The target was the ABC-type transport auxiliary lipoprotein component from Malonomonas rubra.

Target sequence: MKKEIIAILTLLLCQGCIQLGSDTQPTRYYLLEPLAEPVVATGSEPLNIKLGPIEFPGYLDRLQIITRGADNAIITAPLDRWAEPLSENFQRTLQENLHRRLGNAEIQLAPWNLNSKPGYQILLTINRFDATLGKQLNVDIRWDIISLSTNGKKTRGHFLSQTEIGKNYGEMVKQLSSALANFSHELAANL

Starting minibinder sequence: GYIYLGNGIYVTPEEAPYLNQALARFQFRYLRYRDEYGEDNRELRRLYDLAQQLIDIIEEWFRRQ

All structures were computed models of the binder with its target, and all binding outcomes were predictions drawn from them, not measurements.

## Design 1: Position 62

Binder Phe62, in the second helix, was swapped to Ile, giving a large predicted loss against the starting baseline. The phenyl ring had rested on target loop residues Leu114 and Asn115, and without it the binder could not be placed reliably. Isoleucine is also hydrophobic, so the ring's reach or flat shape probably mattered.

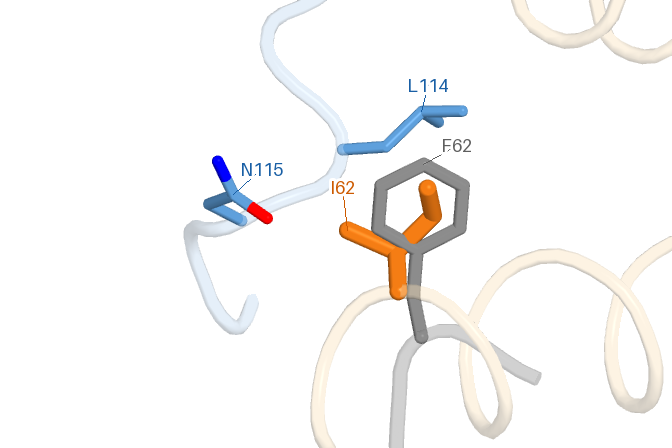
Phe62 to Ile beside target Leu114 and Asn115, with the old side chain in gray, the new one in orange and target residues in blue. Only one of the repeated predictions is pictured each time, with dashes for its possible hydrogen bonds; the text counts only contacts that most of the models share.

## Design 2: Positions 32 and 62

Swapping binder Arg32 to Gln and Phe62 to Lys was strongly disfavored by the calculation. Arg32, in the first helix, had formed a hydrogen bond with target Thr125 and a salt bridge with Asp144, though it lay near the like charge of target Arg156. No dependable binding mode emerged. Losing the ring at position 62 may have been enough to explain this.

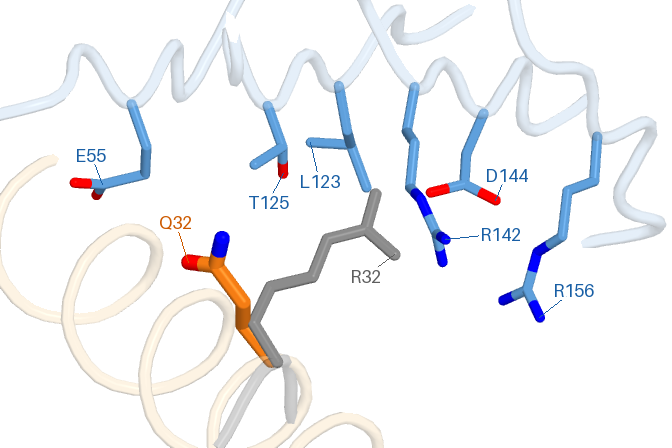
Arg32 to Gln, overlaid on the baseline pose, among target Glu55, Thr125, Asp144 and Arg156.

## Design 3: Positions 32, 59 and 62

A binder combining Arg32 to Leu, Glu59 to Asp and Phe62 to Leu scored far below the baseline. Its position on the target was uncertain. Leucine could reproduce neither the polar bonds of Arg32 nor the aromatic face of Phe62, while Glu59 had only grazed target Lys50. The three effects could not be separated.

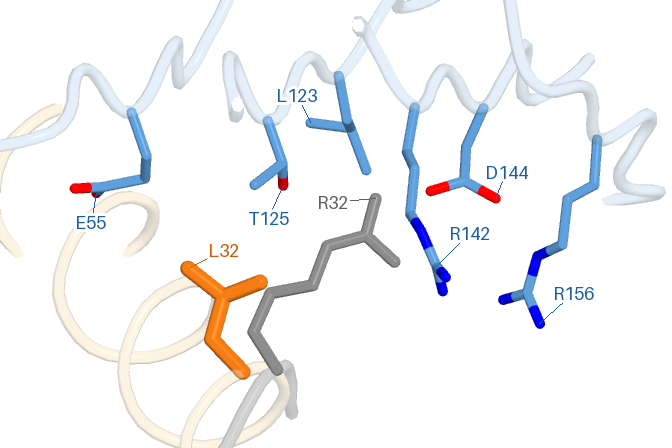
Arg32 to Leu, superimposed on the baseline pose, near target Leu123, Thr125, Asp144 and Arg156.

## Design 4: Position 24

With Ala24 to Gln in the binder's first helix, predicted binding was improved. Alanine had sat against target Trp112. Glutamine kept that contact and added a hydrogen bond to Gln121 on a target strand, suggesting that the longer side chain reached a polar partner without sacrificing packing. This design became the baseline.

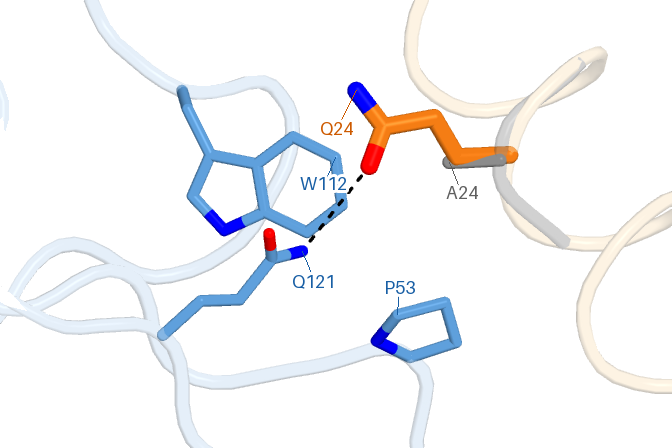
Ala24 to Gln with target Pro53, Trp112 and Gln121.

## Design 5: Positions 17, 24 and 29

Together, the binder swaps Pro17 to Asp, Gln24 to Arg and Arg29 to Tyr were expected to reduce affinity greatly. Pro17 had lain against target Leu114, Gln24 had bonded to target Gln121, and Arg29 had formed a salt bridge with target Glu55. The new complex was too uncertain to interpret, but a charge beside leucine, a bulkier residue at position 24 and a lost ion pair were all plausible costs.

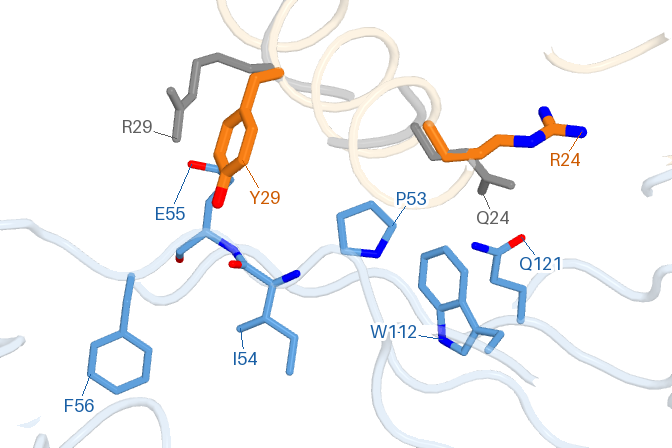
Gln24 to Arg and Arg29 to Tyr, overlaid on the baseline pose, with target Glu55, Trp112 and Gln121.

## Design 6: Positions 29 and 62

Binder Arg29 to Met and Phe62 to Met brought a large predicted loss. No reliable arrangement of the two proteins was found. Methionine lacks the charge to pair with target Glu55, and its flexible chain may have been a poor substitute for a rigid ring against target Leu114 and Asn115.

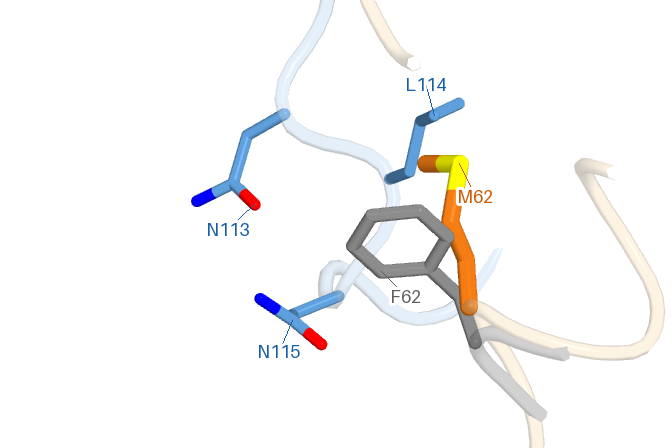
Phe62 to Met, placed on the baseline pose, beside target Asn113, Leu114 and Asn115.

## Design 7: Positions 20 and 24

Swapping binder Asn20 to His and returning Gln24 to Ala left predicted binding essentially unchanged. Asn20 had touched target Leu114, whereas histidine also reached Trp112. Meanwhile, position 24 gave up its hydrogen bond to target Gln121, and binder Phe62 lost contact with target Asn115. The ring at position 20 appeared to offset the reversal of the earlier gain. The baseline retained Asn20 and Gln24.

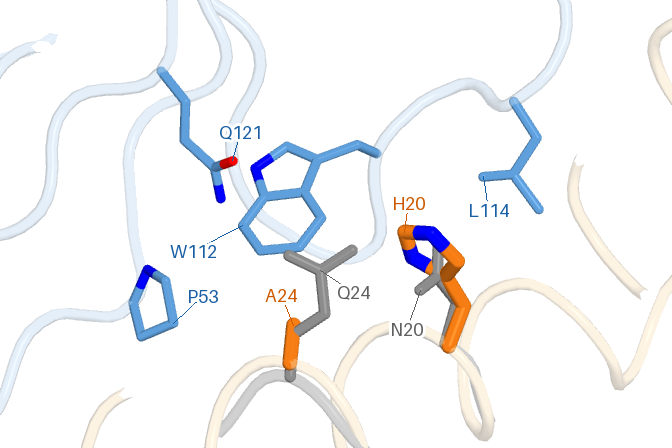
Asn20 to His and Gln24 to Ala with target Trp112, Leu114 and Gln121.

## Design 8: Positions 17, 20 and 29

The binder carrying Pro17 to Tyr, Asn20 to Phe and Arg29 to Lys scored far below the baseline. Its contacts could not be assigned with confidence. Positions 17 and 20 had both faced target Leu114, so two added rings may have crowded that loop. Lysine kept the positive charge but may have met target Glu55 less well than arginine.

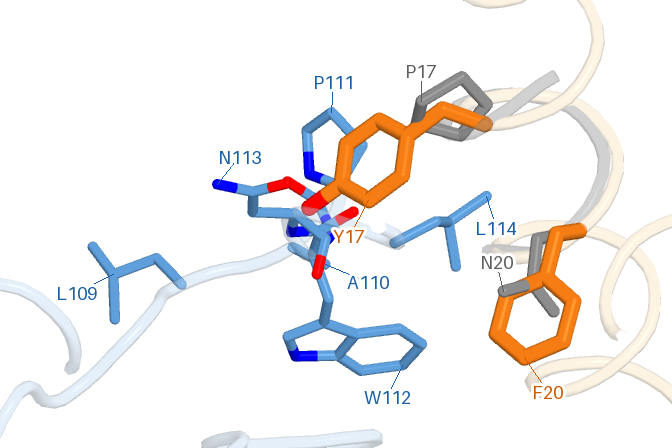
Pro17 to Tyr and Asn20 to Phe, overlaid on the baseline pose, along target residues Leu109 through Leu114.

## Design 9: Positions 20 and 21

Binder Asn20 to Tyr and Gln21 to Trp produced a predicted gain. Tyr20 kept the contact with target Leu114, extended onto Trp112 and hydrogen-bonded to Lys50. Trp21 covered target Ala110 and Pro111, as glutamine had, and also reached Trp112. Nearby, binder Gln24 gained a hydrogen bond to target Lys50, and binder Arg25 met target Pro53.

Broader aromatic coverage of the nonpolar loop was a likely explanation, although neither swap was tested alone. Both entered the baseline.

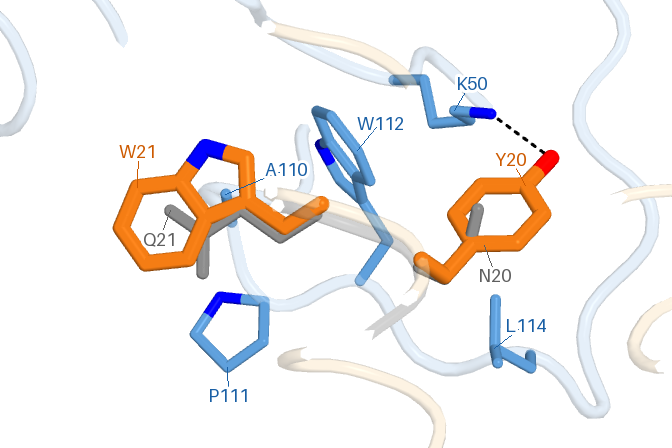
Asn20 to Tyr and Gln21 to Trp with target Lys50, Ala110, Pro111, Trp112 and Leu114.

## Design 10: Positions 32 and 62

After binder Arg32 to Glu and Phe62 to Gln, predicted binding was sharply reduced. In the baseline, Arg32 had bonded to target Thr125 and Phe62 had covered target Leu114 and Asn115, but the variant had no trustworthy placement. A polar amide probably replaced the ring poorly, and the new acid may have been repelled by target Glu55 or Asp144.

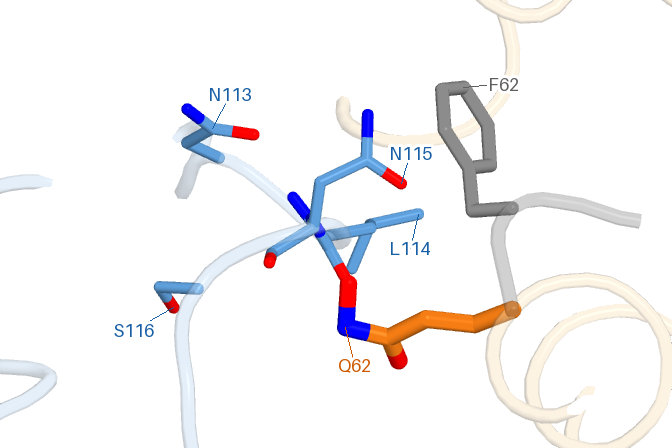
Phe62 to Gln beside target Asn113, Leu114, Asn115 and Ser116.

## Design 11: Positions 28 and 35

The pairing of binder Phe28 to Arg with Asp35 to Glu was disfavored by the calculation. Phe28 had nestled against target Pro53, Glu55, Leu123 and Leu124. Arginine retained contact with both leucines, hydrogen-bonded to their backbone and to Thr125, and formed a salt bridge with Asp144. Glu35 preserved the ion pair with target Arg156.

However, position 28 no longer covered Pro53 or Glu55. Binder Gln24 picked up target Pro53 but lost its bond to Lys50, while binder Trp21 and Arg32 parted from target Pro111 and Thr125, respectively. The added polar bonds apparently did not repay these losses and the cost of drawing a charge out of water.

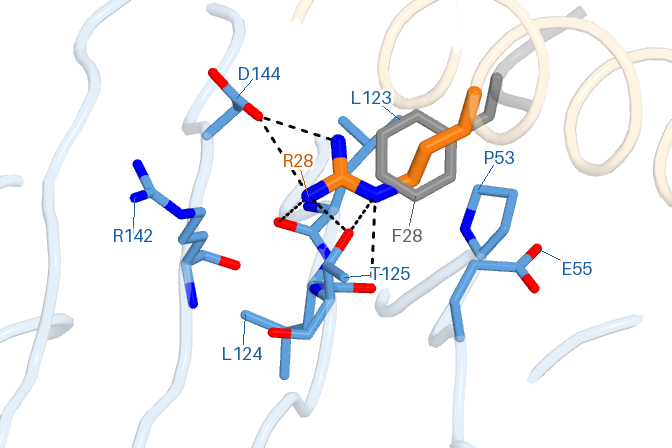
Phe28 to Arg among target Pro53, Leu123, Leu124, Thr125 and Asp144.

## Design 12: Positions 25, 32 and 36

Arg25 to Glu, Arg32 to Asn and Glu36 to Arg, all in the binder's first helix, were together expected to enhance affinity. Position 25 stayed against target Pro53 but surrendered its salt bridge with Glu55. Arg36 took over that pairing from a position that had made no steady contact. Asn32 kept the hydrogen bond to target Thr125 and added one to Glu55.

This rearrangement seemed to outweigh the contacts lost by binder Gln24, Phe28 and Asp35 with target Lys50, Glu55 and Arg156, respectively. No single swap could be credited, and all three were carried into the baseline.

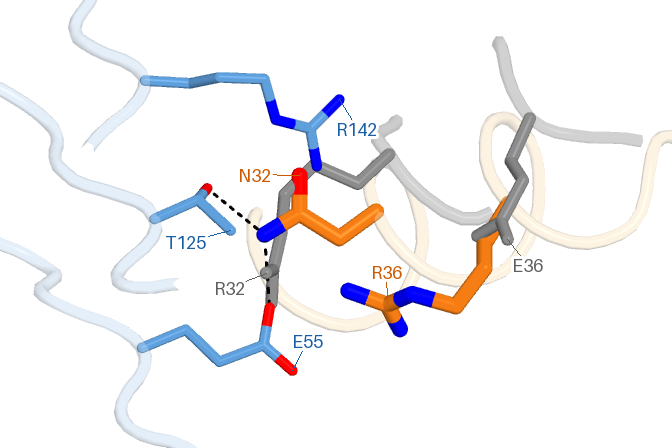
Arg32 to Asn and Glu36 to Arg with target Glu55, Thr125 and Arg142.

## Design 13: Positions 28 and 35

Swapping binder Phe28 to Gly and Asp35 to Ser led to a large predicted loss. Neither new residue engaged the target consistently, and binder Gln24 exchanged its contact with target Trp112 for one with Pro53. Asp35 had only brushed target Arg156, so removal of the ring from target Pro53, Leu123 and Leu124 was the likelier cause. Glycine may also have loosened the helix.

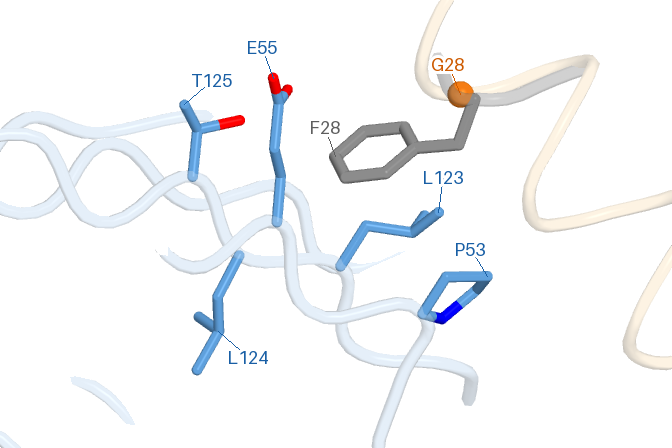
Phe28 to Gly beside target Pro53, Leu123 and Leu124.

## Design 14: Positions 18 and 28

With Tyr18 to Phe and Phe28 to Asp, the binder scored far below the baseline. It could not be positioned reliably. The first swap preserved the ring that had met target Pro111, whereas the second put a short, charged side chain where the target offered largely nonpolar surface. The latter was the more probable liability.

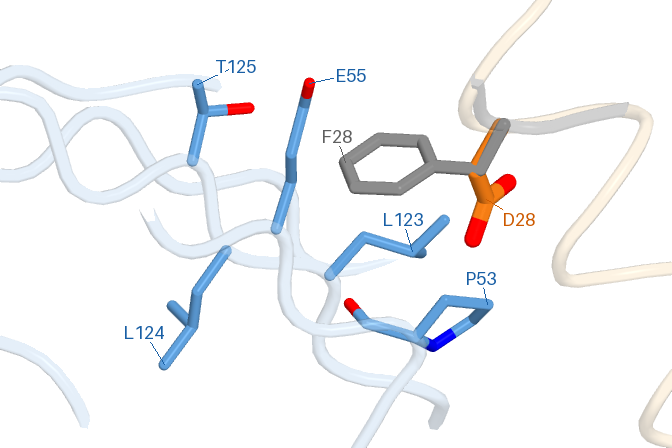
Phe28 to Asp, superimposed on the baseline pose, with target Pro53, Glu55, Leu123 and Leu124.

## Design 15: Positions 20, 24 and 58

The combination of binder Tyr20 to Phe, Gln24 to Thr and Ile58 to Leu was heavily disfavored by the calculation. Tyr20 had lain across target Trp112 and Leu114, Gln24 had engaged target Trp112 and Gln121, and Ile58 had only skimmed Leu114. Threonine may have been too short to reach Gln121, but alanine had been tolerated at position 24. With no dependable new complex, the size of the loss remained unexplained.

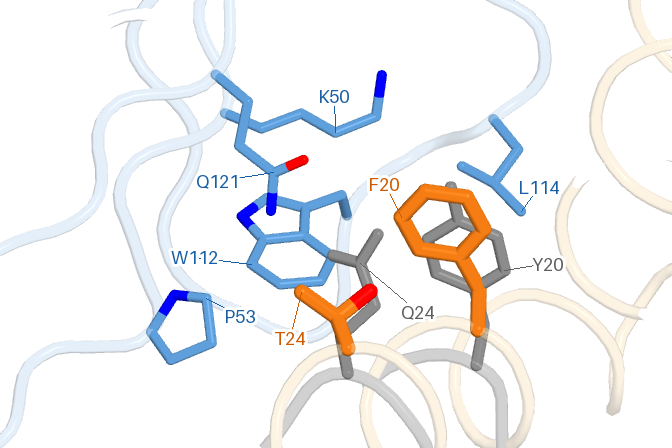
Tyr20 to Phe and Gln24 to Thr with target Lys50, Trp112, Leu114 and Gln121.

## Design 16: Positions 20 and 32

Binder Tyr20 to His and Asn32 to Arg reduced predicted binding. The smaller ring kept target Leu114 but lost Trp112. Arg32 formed a salt bridge with target Glu55 in place of asparagine's hydrogen bonds to Glu55 and Thr125, and binder Phe28 traded contact with target Leu124 for Glu55. Either the thinner loop coverage or the altered polar network could have been responsible.

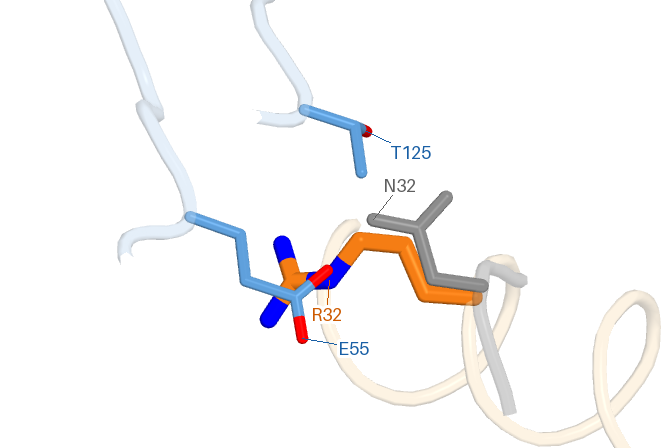
Asn32 to Arg with target Glu55 and Thr125.

## Design 17: Position 28

The single binder swap Phe28 to Glu was expected to reduce affinity severely. No credible binding mode remained, and here the loss could be traced to position 28 alone. A carboxylate was presumably ill suited to target Pro53, Leu123 and Leu124, and nearby Glu55 may have repelled it. That would also fit the milder loss in the design containing Arg28.

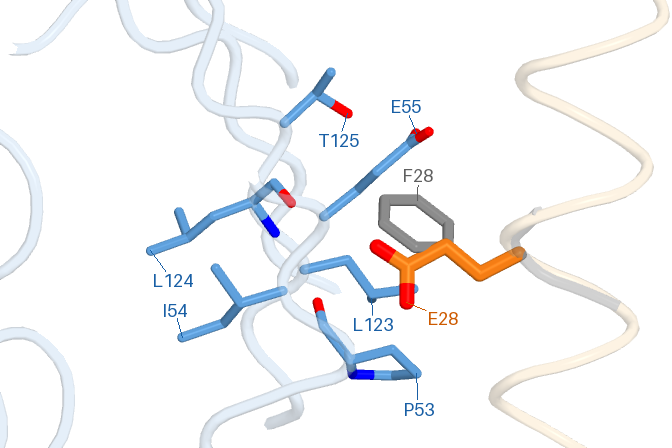
Phe28 to Glu, overlaid on the baseline pose, among target Pro53, Glu55, Leu123 and Leu124.

## Design 18: Positions 16, 20 and 25

A binder with Ala16 to Tyr, Tyr20 to Phe and Glu25 to Leu scored below the baseline. Tyr16 lay against target Leu114 and hydrogen-bonded to its backbone, where alanine had scarcely reached, while binder Pro17 shifted from target Leu114 to Pro111. Phe20 retained the contacts with target Trp112 and Leu114, but Leu25 made only marginal contact with target Pro53. These mixed changes did not clearly explain the loss, and the baseline stood.

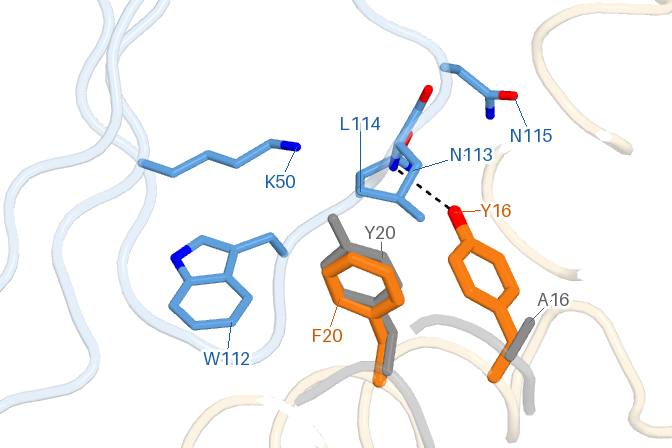
Ala16 to Tyr and Tyr20 to Phe with target Lys50, Trp112 and Leu114.

## The resulting interface

Design 12 was the best overall, with a confidently modeled interface and a large predicted gain over the start. It carried Asn20 to Tyr, Gln21 to Trp, Ala24 to Gln, Arg25 to Glu, Arg32 to Asn and Glu36 to Arg.

Final minibinder sequence: GYIYLGNGIYVTPEEAPYLYWALQEFQFRYLNYRDRYGEDNRELRRLYDLAQQLIDIIEEWFRRQ

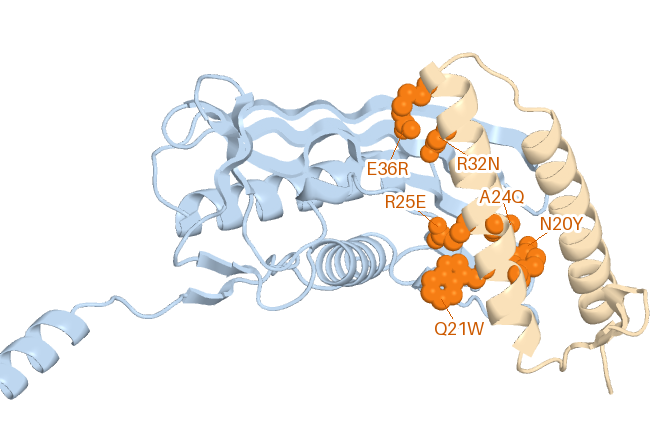
The whole final complex, with the target in pale blue, the binder in pale orange and side chains that differ from the start as orange spheres.

The predictions favored broad nonpolar coverage of the target loop from Ala110 to Asn115. Binder Tyr20 and Trp21 supplied large rings around target Trp112, supported by binder Pro17, Tyr18 and Phe62, while binder Phe28 covered target Pro53, Leu123 and Leu124. The favored polar residues were Gln24, reaching target Gln121, and, as a group, Glu25 against target Pro53, Asn32 bonding to target Glu55 and Thr125, and Arg36 pairing with Glu55.

Every design that replaced binder Phe28 or Phe62 was disfavored, with acids or glycine at position 28 faring especially poorly. Replacements of binder Pro17, Tyr20 or Arg29 also accompanied predicted losses, though always alongside other swaps. Overall, the calculations favored keeping the aromatic contacts intact and adding polar bonds around them, and disfavored trading a well-seated ring for extra hydrogen bonds or charge.